Nanobody variants against a bacterial GCN5-related N-acetyltransferase

The starting design was a 123-residue nanobody that sat with CDR1 against a helix of its target, a bacterial GCN5-related N-acetyltransferase, and with CDR3 spread over the neighbouring strands and loops. All structures and outcomes here were computed rather than measured, with each mutation's effect inferred from the predicted interface.

Target sequence: MKEIPTIQLDRLTLRPFSLEDASAVQDLAGDPYIAATTLYIPHPYEDGMAEDWIKTHAVNYHEGRSLELAIVHTEEKFLIGAICIGLNKMFDNGELAYWIGKPYKNNGYCTEAARGIIRYAFEQLDLNRVYARYLGKNPASGKVMKKLGMKYEGTLRQHVLKRGEYQDLIYYGLLKNEFFSENT

Starting nanobody: EVQLVESGGGLVQPGGSLTLSCAASGFRVSSFRNAWYRQAPGKKRELVAGIERDGSTNYMDSVKGRFTISRDNAKNSVYLQMNSLRAEDTAVYYCATLDNQLFPDDDENYLLWGQGTLVTVSS

Modelled complex:
Amino acid sequence: MKEIPTIQLDRLTLRPFSLEDASAVQDLAGDPYIAATTLYIPHPYEDGMAEDWIKTHAVNYHEGRSLELAIVHTEEKFLIGAICIGLNKMFDNGELAYWIGKPYKNNGYCTEAARGIIRYAFEQLDLNRVYARYLGKNPASGKVMKKLGMKYEGTLRQHVLKRGEYQDLIYYGLLKNEFFSENT
Amino acid sequence: EVQLVESGGGLVQPGGSLTLSCAASGFRVSSFRNAWYRQAPGKKRELVAGIERDGSTNYMDSVKGRFTISRDNAKNSVYLQMNSLRAEDTAVYYCATLDNQLFPDDDENYLLWGQGTLVTVSS
């Protein structure tokens, strides 16, 4: 794992972030919709936060903590969002996390990107399992999980306090052999 | 180029004081949450103190009132002031940055770590 990979897909390129992406990251991730539908994206999203975040990606990848990729439209070259796999090398599992910029929702981009990074995680990072968690008030993530062939694993009731409201935290998981059985 | 470097560890007598420093390079400490952890021989690593992006702090119970975490944005550093030291405080102390925006901060696998600095409290 020397350099962060680029993964070519049908409509999308998953590539490393660069500092030139920082303005677009701040614009897209700074929308209140993103803060409301994600667990850990800061709000307000202040100047310099995108740059400092991007600067950590190389060391995190090199040291095996995470793979963090920009979702980019291949033909038009605009930034759509972010997709990441957090790594646990002890147990060969990974946590999928992502956000799609509000203007780009409902185009199937999330599912395409997720399928691509999950395949990479199973084939190139030798993971056994990928899982994801999302807020109960964000059912769109549940639809993505189902489209990926992920299985429901549980709901932690009122597990997080988000903007003054307790919310459920919902888990889906996918095993390597399930992914490849469904795609054959 | 992105890293955390701890300093200030050493040998100190019970009841003494010590200041640990954590210098960050490649990013601003103010962009993330920062924490001090410690690991005593034969024990699991434990959270000692944390400081949020807004400056609010938290402490493990056994150090409340004795330890103070602080951050100096101009020097790009995080500090742990340790007073009234006890033998049980002997450990390697690690600076950690919770640098992720997408993953939970309760999984130590996702933290950016320094190399650690040894604090020994003995007579």

Numbering runs sequentially along each chain, with no antibody scheme. In CDR1, F27, R28, S31 and F32 gathered around target D52, and F32 also lay against target W53 and T56. In CDR3, D99 hydrogen-bonded to target N60, Q101 paired its backbone with that of target I41, and L102 and F103 covered the target strands around C84 and A97. Binder Y110 added a hydrogen bond to target E95.

The first mutant, R28->K in CDR1, ranked far lower than the start. The arginine had formed a salt bridge with target D52 and a hydrogen bond to the backbone of target D47. Lysine kept the charge, but no reliable pose emerged to show what it did there.

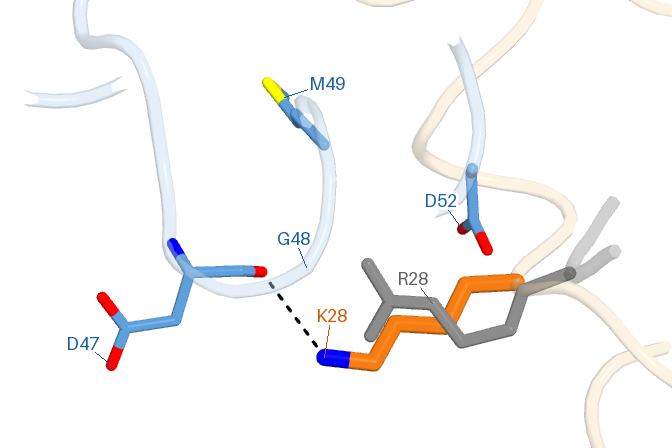
R28->K near target D47, G48 and D52, with the old side chain in gray, the new one in orange and target residues in blue. In every panel, a dashed line is a polar contact in that particular model; the text goes by what most predictions agree on, which may be fewer bonds.

L112->Q, late in CDR3, was expected to be a weaker binder than the start. The leucine had only grazed target R65, and the mutant could not be placed with confidence, so the contacts left this loss unexplained.

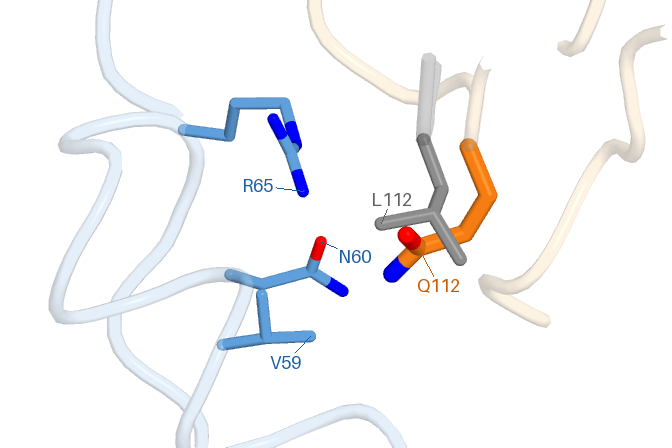
L112->Q beside target V59, N60 and R65.

The CDR3 pair P104->D + D105->P outperformed the start in silico and became the running best. Before, P104 had rested on target Y40 and R133, while D105 had no steady partner. Afterwards both positions lay against Y40, and binder L102 reached target W53. Moving the proline along may have set the loop better against the tyrosine ring, though this mutant did not separate the two mutations.

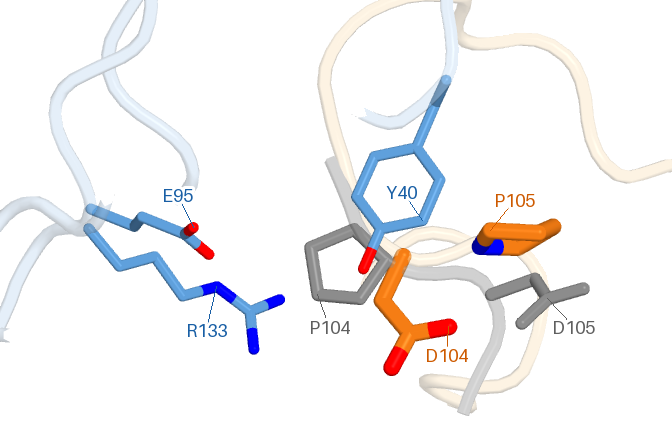
P104->D + D105->P with target Y40, E95 and R133.

N100->M + Q101->F, also in CDR3, ranked higher than the running best and was carried forward. N100 had hardly met target W53, whereas the methionine stretched along target N60, R65 and S66. F101 kept the backbone pairing with target I41 and gave up a hydrogen bond to target Y45, settling among target P42, Y45, M49 and W53, a largely nonpolar patch suited to an aromatic ring. Binder D104 also gained a salt bridge to target R133.

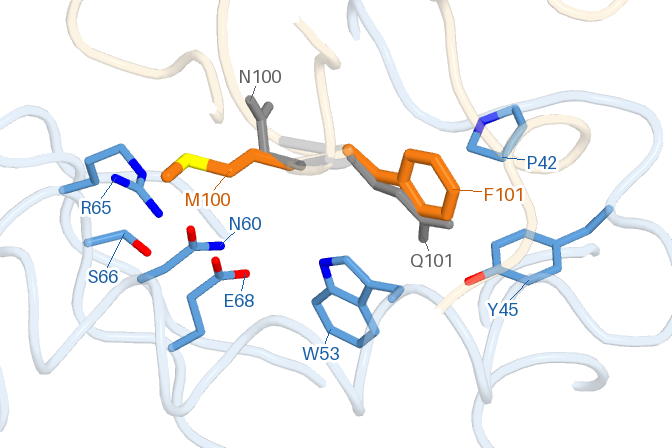
N100->M + Q101->F among target P42, Y45, W53, N60, R65 and S66.

D99->E was expected to hurt and was set aside. The aspartate had hydrogen-bonded to T56 and N60 on the target helix, while the glutamate merely leaned on them. Its extra methylene probably carried the carboxylate past the position those bonds required.

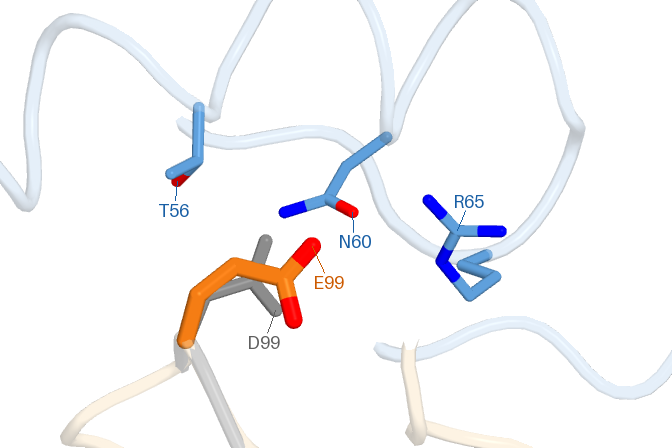
D99->E next to target T56, N60 and R65.

R28->K, now made on the running best, underperformed by a wide margin in silico. The backbone hydrogen bond to target D52 survived, but the salt bridge went, as did the bonds to the backbone of target D47 and G48. Positive charge alone was apparently insufficient, perhaps because a lysine amine cannot span several acceptors as a flat guanidinium can.

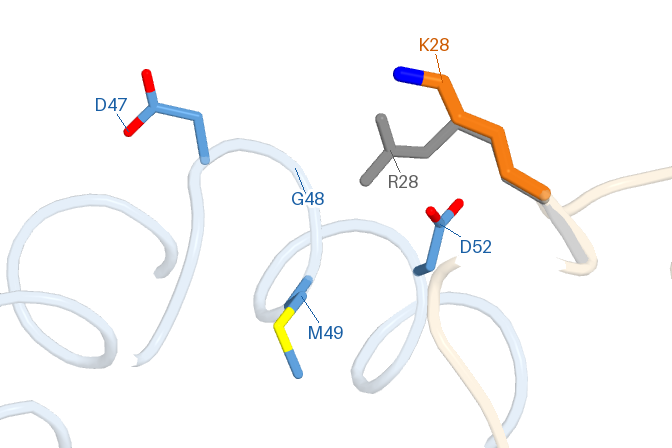
R28->K with target D47, G48, M49 and D52.

With Y110->Q in CDR3, the design was expected to be a weaker binder. The glutamine stayed against target G86, but its hydrogen bond went to the backbone of target R65, where the tyrosine's had gone to target E95. The new bond seemingly did not repay the loss of the old one, of the ring, or of both.

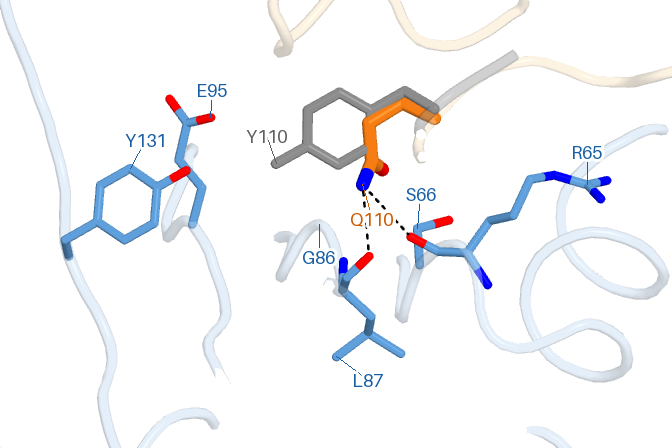
Y110->Q near target R65, G86 and E95.

N109->S + L112->P ranked about level with the running best and was not kept. Both positions had made only glancing contact. Now S109 hydrogen-bonded to target N88, and the P112 backbone to target R65. The pose shifted, however, and binder D99 lost its hold on target T56 and came near the like charge of target E68, so gains and losses may have cancelled.

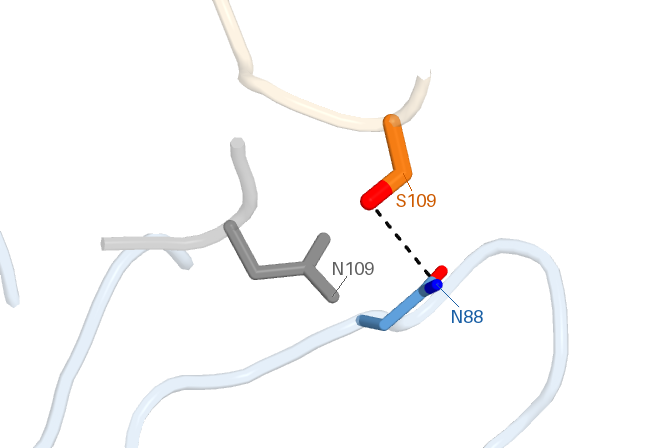
N109->S beside target N88, with the old binder laid onto the new pose.

R28->S + P105->V ranked far lower. Of the arginine's contacts, the serine retained only the backbone hydrogen bond to target D52, and the valine scarcely reached target Y40, where the proline had been seated. Binder F101 also slipped off target M49. With two separate patches disturbed, neither mutation could be assigned the loss.

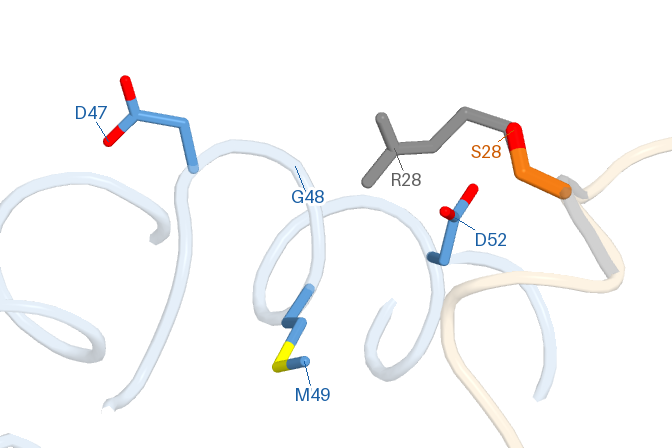
R28->S with target D47, G48 and D52.

The reversion M100->N made little difference in silico, and the methionine stayed. The asparagine exchanged contact with target N60, R65 and S66 for a hydrogen bond to target E68. Since F101 remained in place, this suggested that the phenylalanine had supplied most of the gain when the two positions changed together.

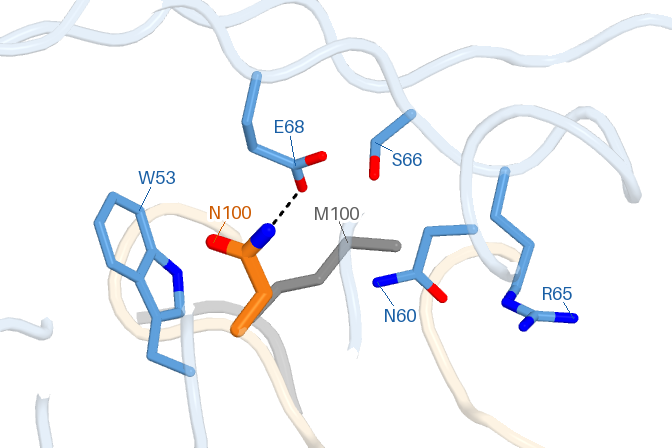
M100->N among target N60, R65, S66 and E68.

P105->S was expected to hurt badly. The serine only brushed target Y40, and no other contact changed. This isolated the proline as important, probably because its ring both fits against the tyrosine and restrains the CDR3 backbone. The earlier valine mutant, which also drew away from Y40, was consistent with that reading.

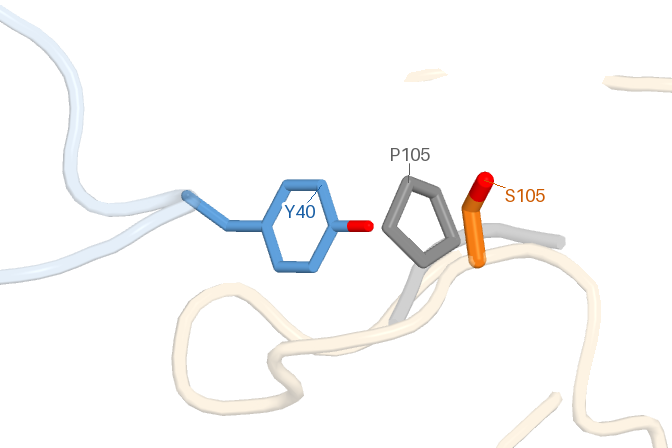
P105->S beside target Y40.

D99->S was expected to be a stronger binder and became the running best. The serine still lay against target T56 and hydrogen-bonded to target N60, although the hydrogen bond to T56 was gone. No new contact accounted for the gain. One possibility is that a short, neutral side chain kept the N60 bond, which glutamate had lost, while avoiding the cost of partly burying a charge.

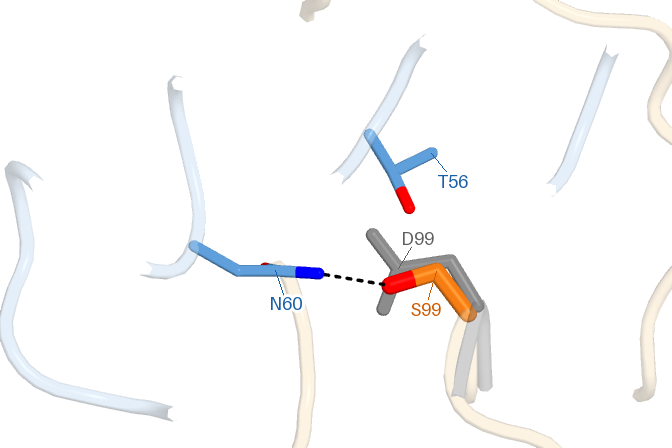
D99->S with target T56 and N60.

Repeated alongside S99, M100->N again left the ranking about where it was and was not adopted. This time the asparagine only skimmed target W53 and E68. Binder L102 lost touch with target Y98 and W99, and binder D104 lost its salt bridge to target R133, so these contacts, like the methionine's, looked dispensable.

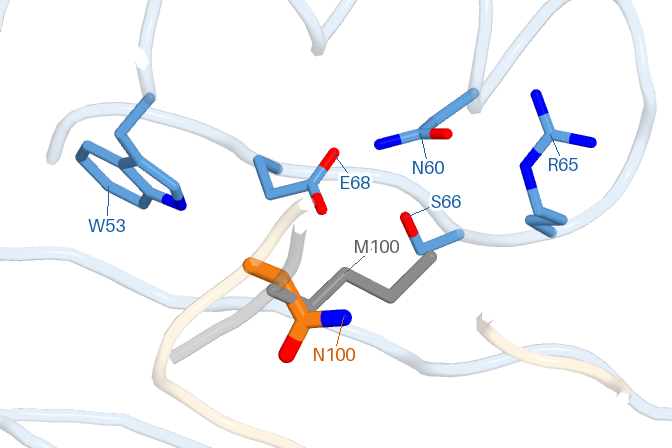
M100->N near target W53, N60, R65 and E68.

M100->K + Y110->R underperformed heavily in silico. R110 looked well accommodated, with a salt bridge to target E95 and hydrogen bonds to target Y131 and the backbone of target G86. K100, however, replaced the methionine's packing with a positive charge close to target R65. That repulsion was a plausible cause, but neither mutation was tested alone, and removing the tyrosine may also have cost something.

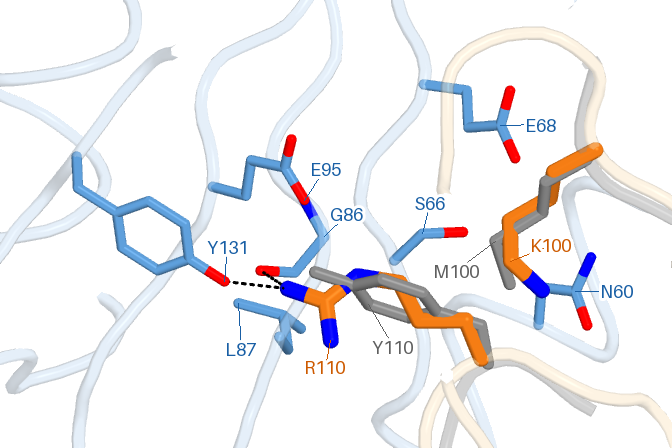
M100->K + Y110->R with target N60, S66, G86, E95 and Y131.

R33->K + L111->F, in CDR1 and CDR3 respectively, was expected neither to help nor to hurt, and the running best stood. Position 33 had no steady target contact with either side chain, and position 111 stayed at the fringe of target R65. Some contacts rearranged elsewhere, including another loss of the salt bridge between binder D104 and target R133, to no net effect.

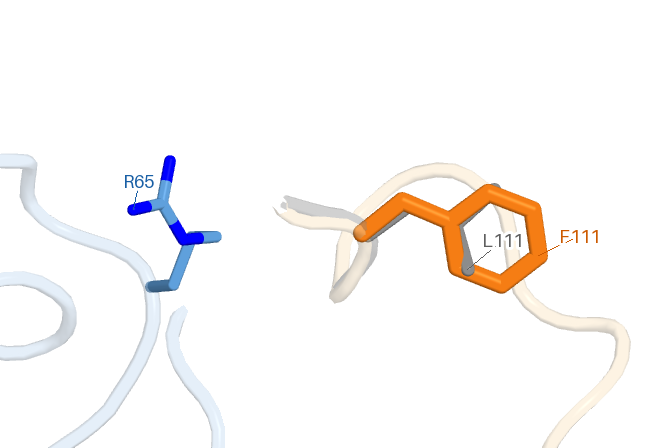
L111->F beside target R65.

R28->T + M100->N ranked about the same as the running best and was not carried forward. N100, already neutral on its own, hydrogen-bonded to target E68. T28 lost the salt bridge and the reach to target D47 and G48, yet it hydrogen-bonded to target D52 through both backbone and side chain. Arginine was therefore replaceable here. What it shared with threonine, and what the modelled lysine and serine lacked, was a polar side-chain bond to D52, which may be the real requirement.

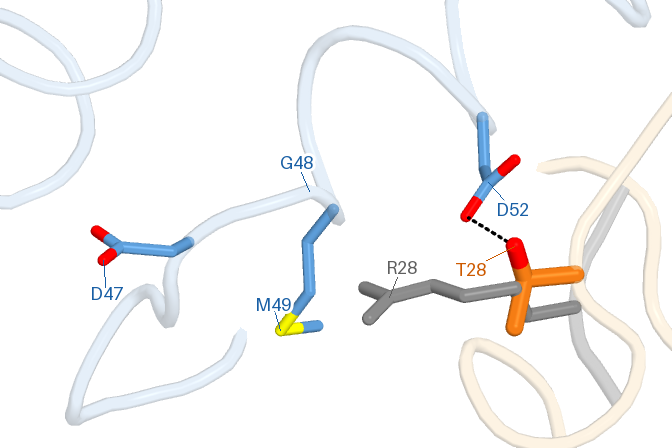
R28->T near target D47, G48 and D52.

D104->T performed on a par with the running best in silico, and the aspartate was retained. The threonine traded the salt bridge with target R133 for close contact with target Y40 and R133. This tolerance pointed to P105 as the more important member of the earlier pair at 104 and 105.

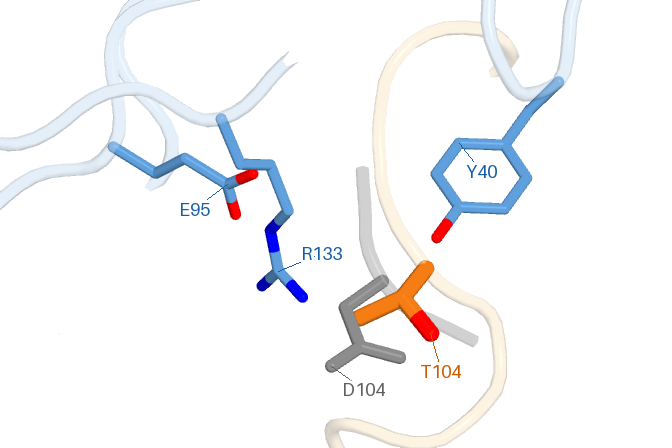
D104->T with target Y40, E95 and R133.

F32->V + L112->F was expected to be a much weaker binder. F32 had lain across target D52, W53 and T56, and the smaller valine made no lasting contact. F112 gained contact with target T56, V59 and R65, while binder M100 came away from target N60 and R65. Losing the CDR1 ring seemed the likelier cause, although crowding by the new phenylalanine could not be excluded.

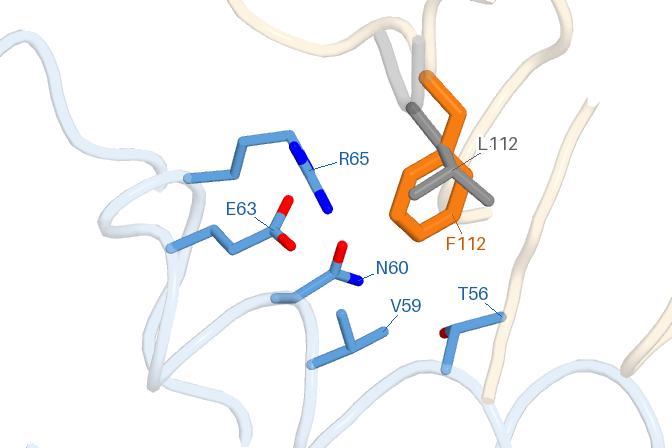
L112->F among target T56, V59, E63 and R65.

The best design overall carried D99->S + N100->M + Q101->F + P104->D + D105->P, all in CDR3. It ranked far higher than the start, and its interface was predicted with confidence.

Final nanobody: EVQLVESGGGLVQPGGSLTLSCAASGFRVSSFRNAWYRQAPGKKRELVAGIERDGSTNYMDSVKGRFTISRDNAKNSVYLQMNSLRAEDTAVYYCATLSMFLFDPDDENYLLWGQGTLVTVSS

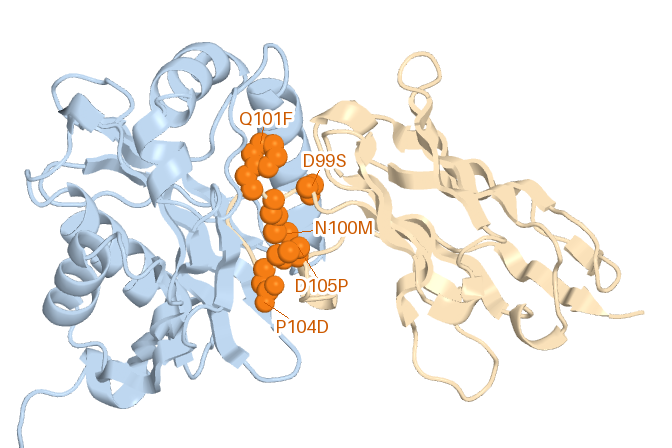
The final complex, with the target in pale blue, the binder in pale orange and the side chains that differ from the start as orange spheres.

Taken together, the predictions favored a binder that held the target helix with CDR1 while CDR3 covered the adjoining loop and strands. On the helix, they favored a side chain at binder position 28 that bonded to target D52, as arginine and threonine did, and probably an aromatic ring at 32 against target W53 and T56. Position 99 did best with a small, neutral hydrogen-bonding residue facing target N60. Further along CDR3, the preferences were phenylalanine at 101 among target P42, Y45, M49 and W53, proline at 105 against target Y40, and tyrosine at 110 reaching target E95. Binder L102 and F103 gave nonpolar cover to the strands, though neither was varied.

Binder positions 100 and 104 were more forgiving, and 33, 109 and 111 changed without net effect in the pairs tried. The predictions argued against lysine at 28, glutamate at 99, serine at 105, and glutamine at 110 or 112. Less directly, from paired mutations, they also argued against serine at 28, valine at 32 or 105, and a positive charge at 100 beside target R65.